# Designing a minibinder for bacterial ribosomal protein uL22

The binder covers a largely helical surface of uL22, a protein of the bacterial large ribosomal subunit, where several glutamates lie near an exposed phenylalanine.

Target sequence: MTSAKAITKYVRISPRKIRLAAGLIRNLPVEEASFQLQVANSKGGKLLKKTLDSAVANAETQHDLKREEMKVIEVRVDEGPRIKRARPRSRGSRHPIQKKTSHLTVVVGKE

Starting design, 67 residues: SEEARKEYWRLQRQFFKHLRRGKKDAAKAKRILEKMKERYKNDKDWREILKERLKRYEKLLEKVENQ

Predicted structure:
């Protein structure tokens, strides 16, 4: 199968927020998917677009595919490690807030 | 055919180029969408693939027109 992928790890946006943007682009032609992410204008959408662009570039290099003939085959959002944030302690405070991270996978291939 | 595929990709590229420019280019995007509809409505290989796709493109155009 002529496909290529890109992975962006340790994204500091929760999986829930990114999955909303991921739903916009599944199984769409790359040109349409790129447009949908642009008009959504969300932080998760921008990161997915960067990952999509990387997957497209990989497909161009590895399989000599043109952008116009590609579609989004798979979009996966996995939970990454949580990051504990150091905060100045207040008297009586408990543990720092944990920040969720995500791993993004975009696979593109020939339509 | 190869010529039909190349023409489709050219039209798709031009459609999204104008759509990205927003409301000011909406009339140009609309003309390209109509050309895509007419060019492929009788094409056995493309007709079913494009039926739902061009409906989505029409909705995208409406959103841009109403910005």
């Amino acid at each position: 199968m002529t496909s290529a992928k890109a992975i962006t790890k340790y994204v500091r946006i929760s999986p829930r927020k990114i999955r909303l943007a991921a739903g916009l682009i599944r199984n769409l032609p790359v040109e349409e998917a790129s447009f949908q992410l642009q008009v959504a204008n969300s932080k998760g959408g921008k990161l997915l677009k960067k990952t999509l662009d990387s997957a497209v570039a990989n497909a161009e290099t590895q399989h000599d595919l043109k952008r116009e003939e590609m579609k989004v085959i798979e979009v996966r959002v996995d939970e990454g490690p949580r990051i504990k944030r150091a905060r100045p302690r207040s008297r009586g405070s408990r543990h720092p807030i944990q920040k969720k991270t995500s791993h993004l996978t975009v696979v593109v291939g020939k339509e | 055919s190869e010529e039909a595929r190349k023409e489709y990709w050219r039209l798709q590229r031009q459609f999204f180029k104008h759509l990205r420019r927003g409301k000011k280019d909406a009339a140009k995007a609309k003309r390209i969408l109509e050309k895509m509809k007419e060019r492929y409505k009788n094409d056995k290989d493309w007709r079913e693939i494009l039926k739902e796709r061009l409906k989505r493109y029409e909705k995208l155009l409406e959103k841009v027109e109403n910005q």

Nothing here is measured in a lab: all structures are computed, and each outcome is judged from the modelled interface. Changes always refer to the binder, which meets the target with helix 1 (including positions 5 to 20) and helix 3 (including 53 to 64).

## Trial 1

What is the expected effect of R to E at position 5, Q to F at 12 and Y to L at 57? R5 has no steady partner, Q12 grazes target P29, E31 and E68, and Y57 rests against target E32.

Prediction: Binding is expected to diminish greatly. The variant cannot be placed reliably, so its contacts offer no explanation.

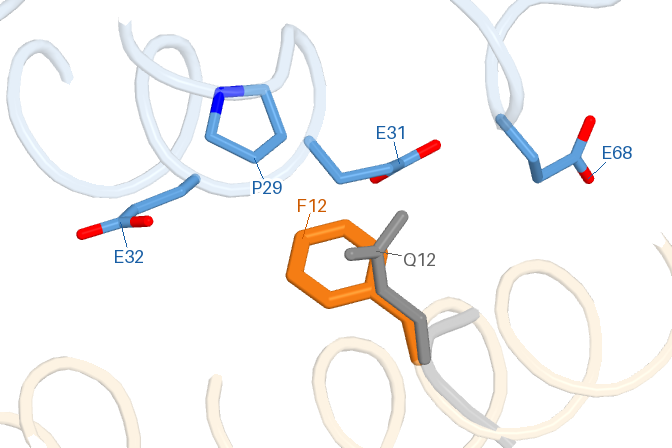
Q to F at 12, overlaid on the earlier pose, with the old side chain gray, the new orange, and target P29, E31, E32 and E68 blue. Throughout, dashed lines are the polar contacts of just the one model drawn; the description keeps to bonds found in a majority of the models.

## Trial 2

Would W to R at position 9 and I to V at 32 mature affinity? W9 lies against target E68 and E69; I32, in helix 2, makes no lasting contact.

Prediction: No, modelled affinity erodes sharply, with no dependable pose. A complementary charge may be a poor substitute for the ring.

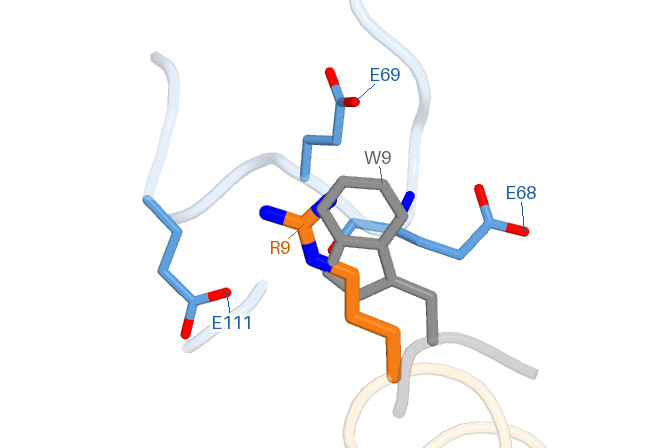
W to R at 9, near target E68, E69 and E111.

## Trial 3

Is binding worse with R to L at position 20, Y to L at 57 and L to I at 60? R20 pairs with target E31, hydrogen-bonds to S34 and Q38, and touches F35. Y57 meets target E32, and L60 target F35.

Prediction: Yes, it is predicted to be far worse, with placement uncertain. Lost polar contacts may contribute.

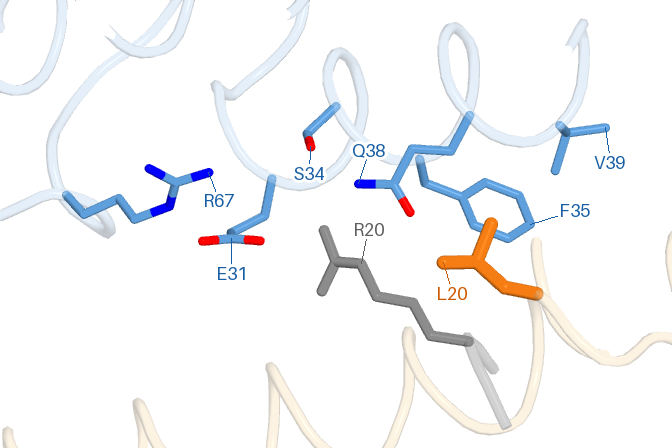
R to L at 20, near target E31, S34, F35 and Q38.

## Trial 4

How does binding compare after W to N at position 9 and L to W at 60? W9 covers target E68 and E69; L60 touches target F35.

Prediction: Computed binding is much weaker than for the best design so far. No clear pose emerges; lost packing at 9 or crowding at 60 could be responsible.

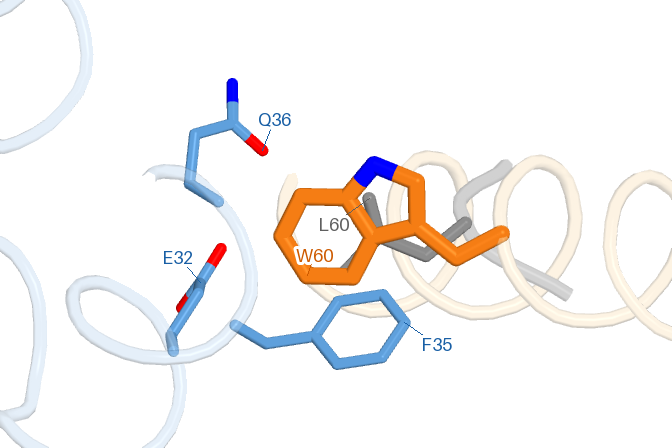
L to W at 60, near target E32, F35 and Q36.

## Trial 5

Do Q to F at position 12, R to S at 20 and R to Y at 56 make the binder stick better? Q12 only brushes the surface, while R20 and R56 form salt bridges with target E31 and E32.

Prediction: No, predicted binding is far worse, and the pose is unresolved. Removing both bridges is a plausible cause.

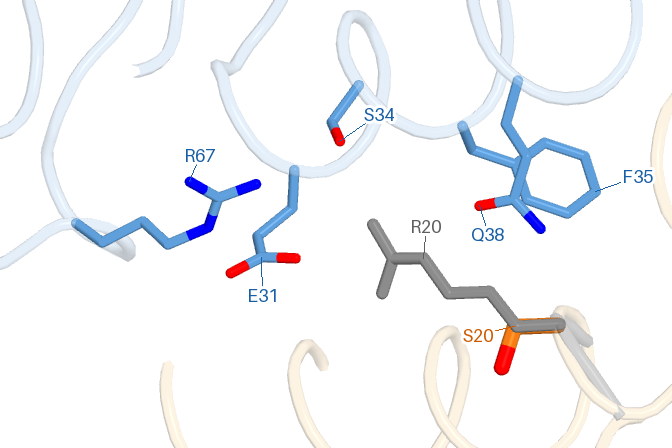
R to S at 20, overlaid on the earlier pose near target E31, S34 and Q38.

## Trial 6

What should F to L at position 16 and R to Q at 53 do to binding? F16 sits against target E31, E32 and F35; R53 touches target P29 and pairs with E111.

Prediction: They are expected to diminish it greatly, leaving no reliable pose. Leucine may not fill the ring's space, though neither change is tested alone.

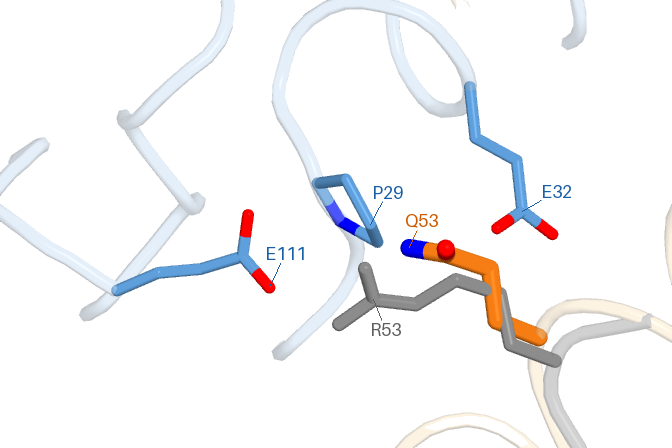
R to Q at 53, overlaid on the earlier pose near target P29, E32 and E111.

## Trial 7

Are R to A at position 53 and R to K at 56 affinity-maturing? These arginines pair with target E111 and E32, respectively.

Prediction: No, computed affinity erodes severely, and placement is uncertain. Keeping a positive charge at 56 is apparently not enough in this combination.

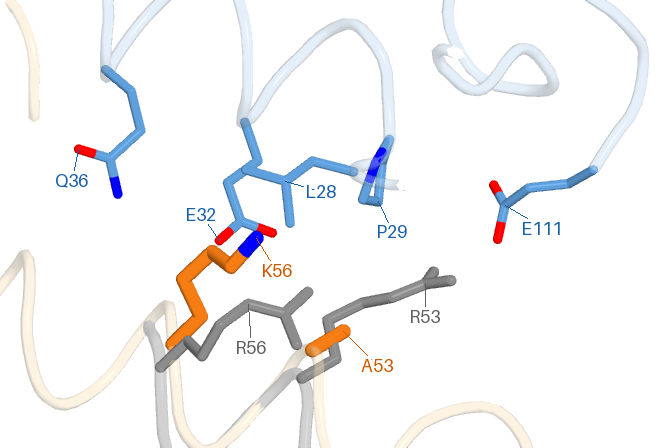
R to A at 53 and R to K at 56, overlaid on the earlier pose near target P29, E32 and E111.

## Trial 8

Is binding worse with R to N at position 5, F to H at 16 and R to N at 56? R5 lacks a steady partner, F16 contacts target E31, E32 and F35, and R56 bridges to target E32.

Prediction: Yes, modelled binding is far worse, without a settled pose. Hydrophobic packing and charge pairing may both suffer.

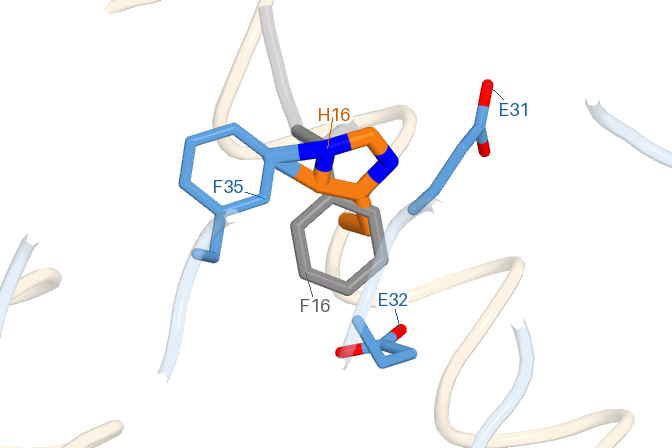
F to H at 16, near target E31, E32 and F35.

## Trial 9

How does the binder fare with Q to S at position 12, R to M at 20 and R to D at 53? Q12 skims the surface; R20 and R53 pair with target E31 and E111.

Prediction: It is predicted to bind much more weakly. With no trustworthy pose, contacts cannot single out a cause.

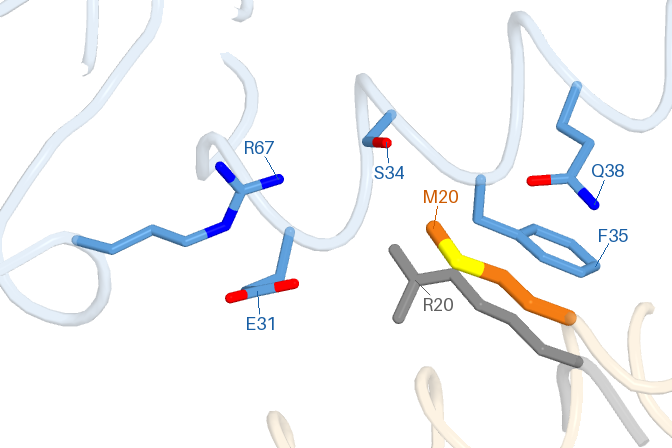
R to M at 20, near target E31, S34, F35 and Q38.

## Trial 10

Do W to Y at position 9 and R to M at 20 improve binding? W9 rests on target E68 and E69; R20 makes polar contacts with target E31, S34 and Q38.

Prediction: No, computed binding is far worse, and the pose is doubtful. Tyrosine keeps a ring, so suspicion leans toward methionine, which cannot replace those polar contacts.

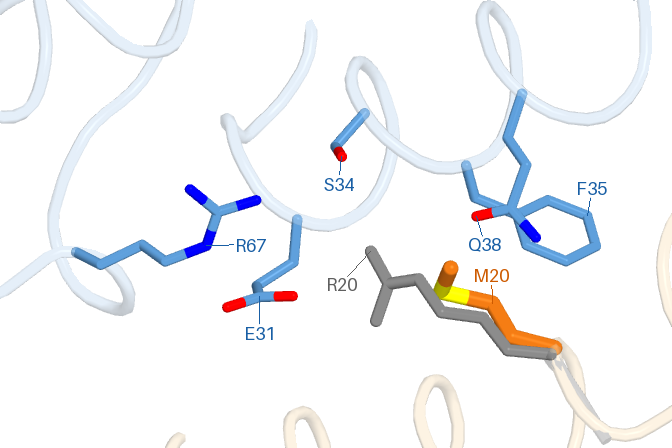
R to M at 20, overlaid on the earlier pose near target E31, S34 and Q38.

## Trial 11

What is the expected effect of Q to R at position 12 and L to Y at 60? Q12 grazes target P29, E31 and E68; L60 touches target F35.

Prediction: Binding is expected to be enhanced, and both changes carry forward. R12 lies against target P29, hydrogen-bonds to the E68 backbone and forms a salt bridge with E111. Y60 covers target E32, F35 and Q36, hydrogen-bonding to E32 and Q36. Either may help: arginine suits the acidic surface, and tyrosine adds polar bonds while retaining packing.

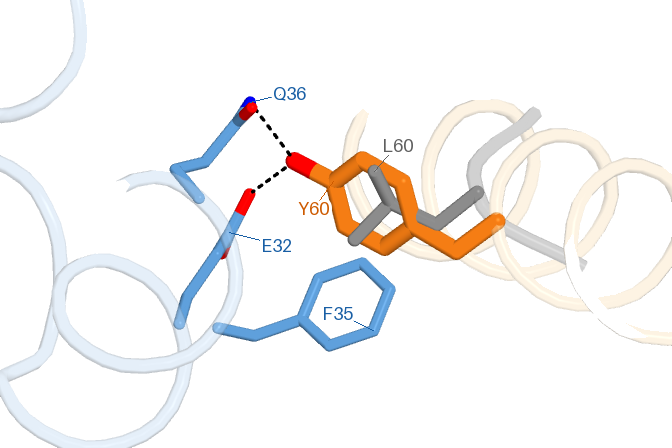
L to Y at 60, near target E32, F35 and Q36.

## Trial 12

Would R to E at position 20 and K to F at 63 mature affinity? R20 pairs with target E31 but sits near the target's positive R67; K63 just reaches target V39.

Prediction: Yes, predicted affinity matures, and both changes are kept. E20 nestles against target S34, F35 and Q38, hydrogen-bonding to S34, to the F35 backbone and, through its own backbone, to Q38. F63 rests on target V39. Relieved repulsion, added hydrophobic contact or both may explain the gain.

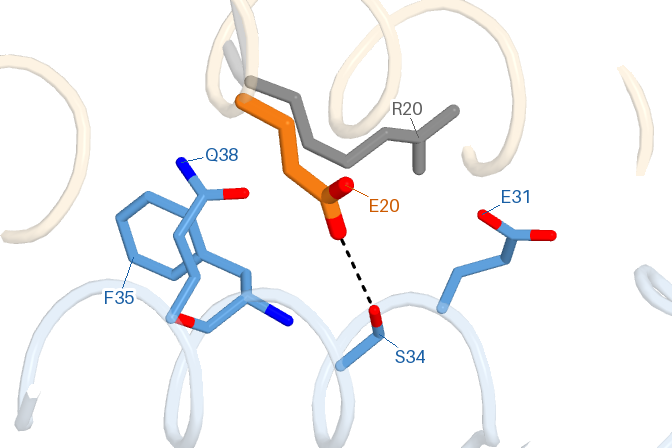
R to E at 20, near target E31, S34, F35 and Q38.

## Trial 13

Is binding worse with R to V at position 12 and R to K at 31? R12 engages target P29, E68 and E111; the binder's R31, in helix 2, has no steady contact.

Prediction: Yes, modelled binding is far worse. V12 only brushes target E31, and W9 loses a hydrogen bond to target E111. Valine probably lacks the reach and charge useful here.

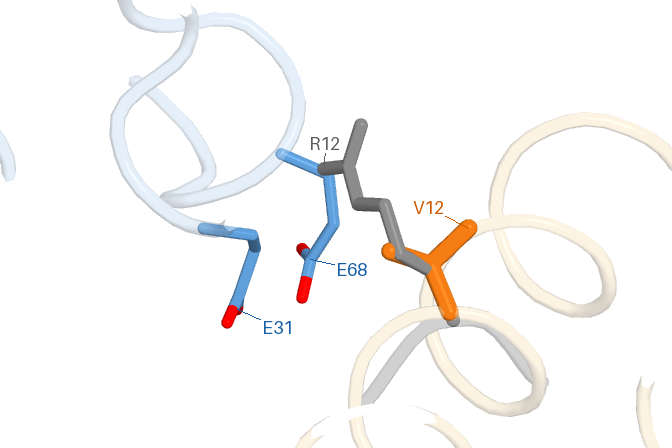
R to V at 12, with the old binder overlaid on the new pose near target E31 and E68.

## Trial 14

How does binding compare after F to Y at position 16 and L to G at 19? F16 contacts target E31, E32 and F35; L19 also touches target F35.

Prediction: Computed binding roughly matches the best design so far, and neither change is kept. The pose differs: Y16 meets target F35 and V39 and hydrogen-bonds to Q36, while G19 grazes target V39. These changes therefore need not suit the original arrangement.

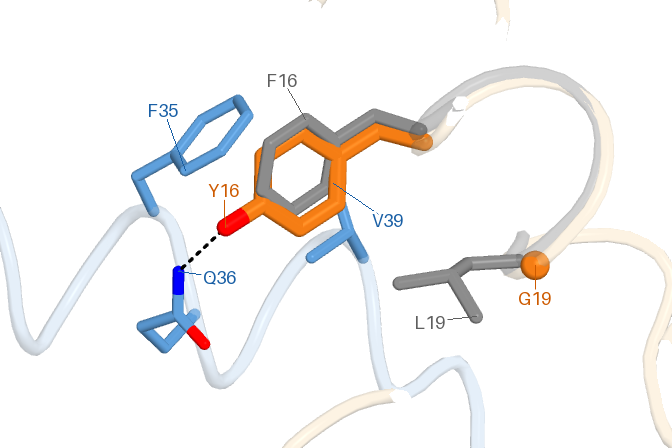
F to Y at 16 and L to G at 19, with the old binder overlaid on the new pose near target F35, Q36 and V39.

## Trial 15

Do R to K at position 13 and L to N at 19 make the binder stick better? R13 touches target E31 and pairs with E68; L19 leans on target F35.

Prediction: No, predicted binding is far worse, with no reliable placement. Lysine's shorter reach or a polar amide beside target F35 may be responsible.

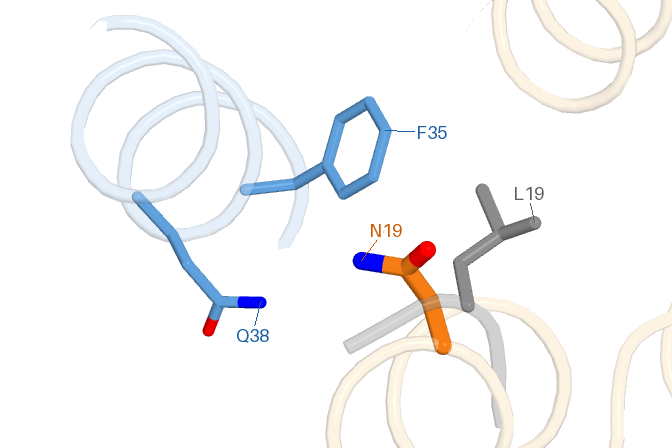
L to N at 19, overlaid on the earlier pose near target F35 and Q38.

## Trial 16

What should W to Y at position 9, E to D at 34 and R to D at 53 do? W9 covers target E68 and E69 and hydrogen-bonds to E111. The binder's E34, in helix 2, has no steady contact; R53 pairs with target E111.

Prediction: They are expected to enhance binding, and all carry forward. Y9 lies against target E68, E69 and E111, D34 and D53 make no lasting contact, and R13 gains a salt bridge to target E31. That bridge may help, but no change is isolated. The earlier losses involving Y9 or D53 both included M20, on a different background.

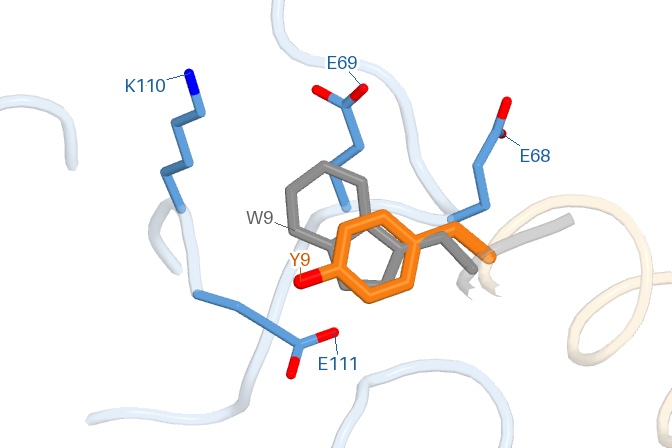
W to Y at 9, near target E68, E69, K110 and E111.

## Trial 17

Would R to T at position 13 and F to N at 16 mature affinity? R13 bridges to target E31 and E68; F16 contacts target E31, E32 and F35.

Prediction: No, modelled affinity erodes sharply, with no dependable pose. The short side chains probably sacrifice both salt bridges and packing.

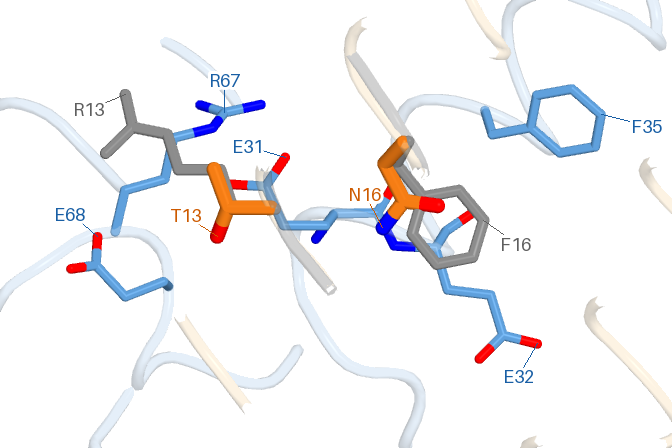
R to T at 13 and F to N at 16, overlaid on the earlier pose near target E31, E32, F35 and E68.

## What this target wants

The overall best design combines trials 11, 12 and 16. It has a confidently modelled interface and is predicted to bind far better than the start.

Final sequence: SEEARKEYYRLRRQFFKHLERGKKDAAKAKRILDKMKERYKNDKDWREILKEDLKRYEKYLEFVENQ

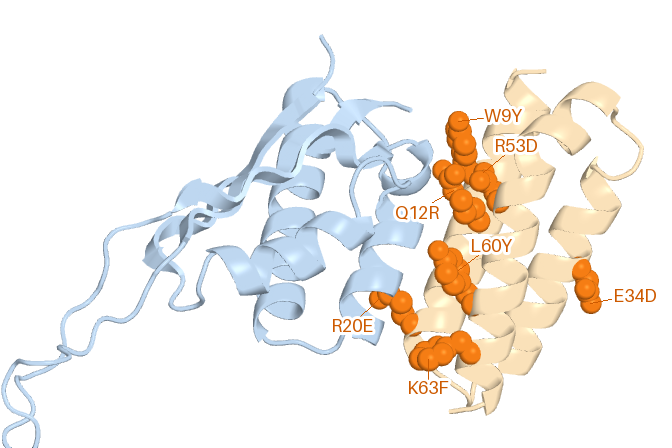
The final complex, with the target pale blue, the binder pale orange and changed side chains as orange spheres.

The predictions favor arginines at binder positions 12, 13 and 56, facing target E111, E31, E68 and E32. They favor surrounding target F35 with F16, L19, Y60 and V64, with Y60 also supplying hydrogen bonds and F63 covering target V39. Position 9 suits an aromatic ring against target E68 and E69. Position 20 suits a hydrogen-bonding side chain: the final glutamate also pairs with target K49. Positive charge is not needed everywhere, as D53 shows.

The predictions argue against shortening the arginines at 12, 13 and 56, removing the rings at 9 and 16, or placing leucine, methionine or serine at 20. Because every trial combines changes, these preferences for single positions remain inferences.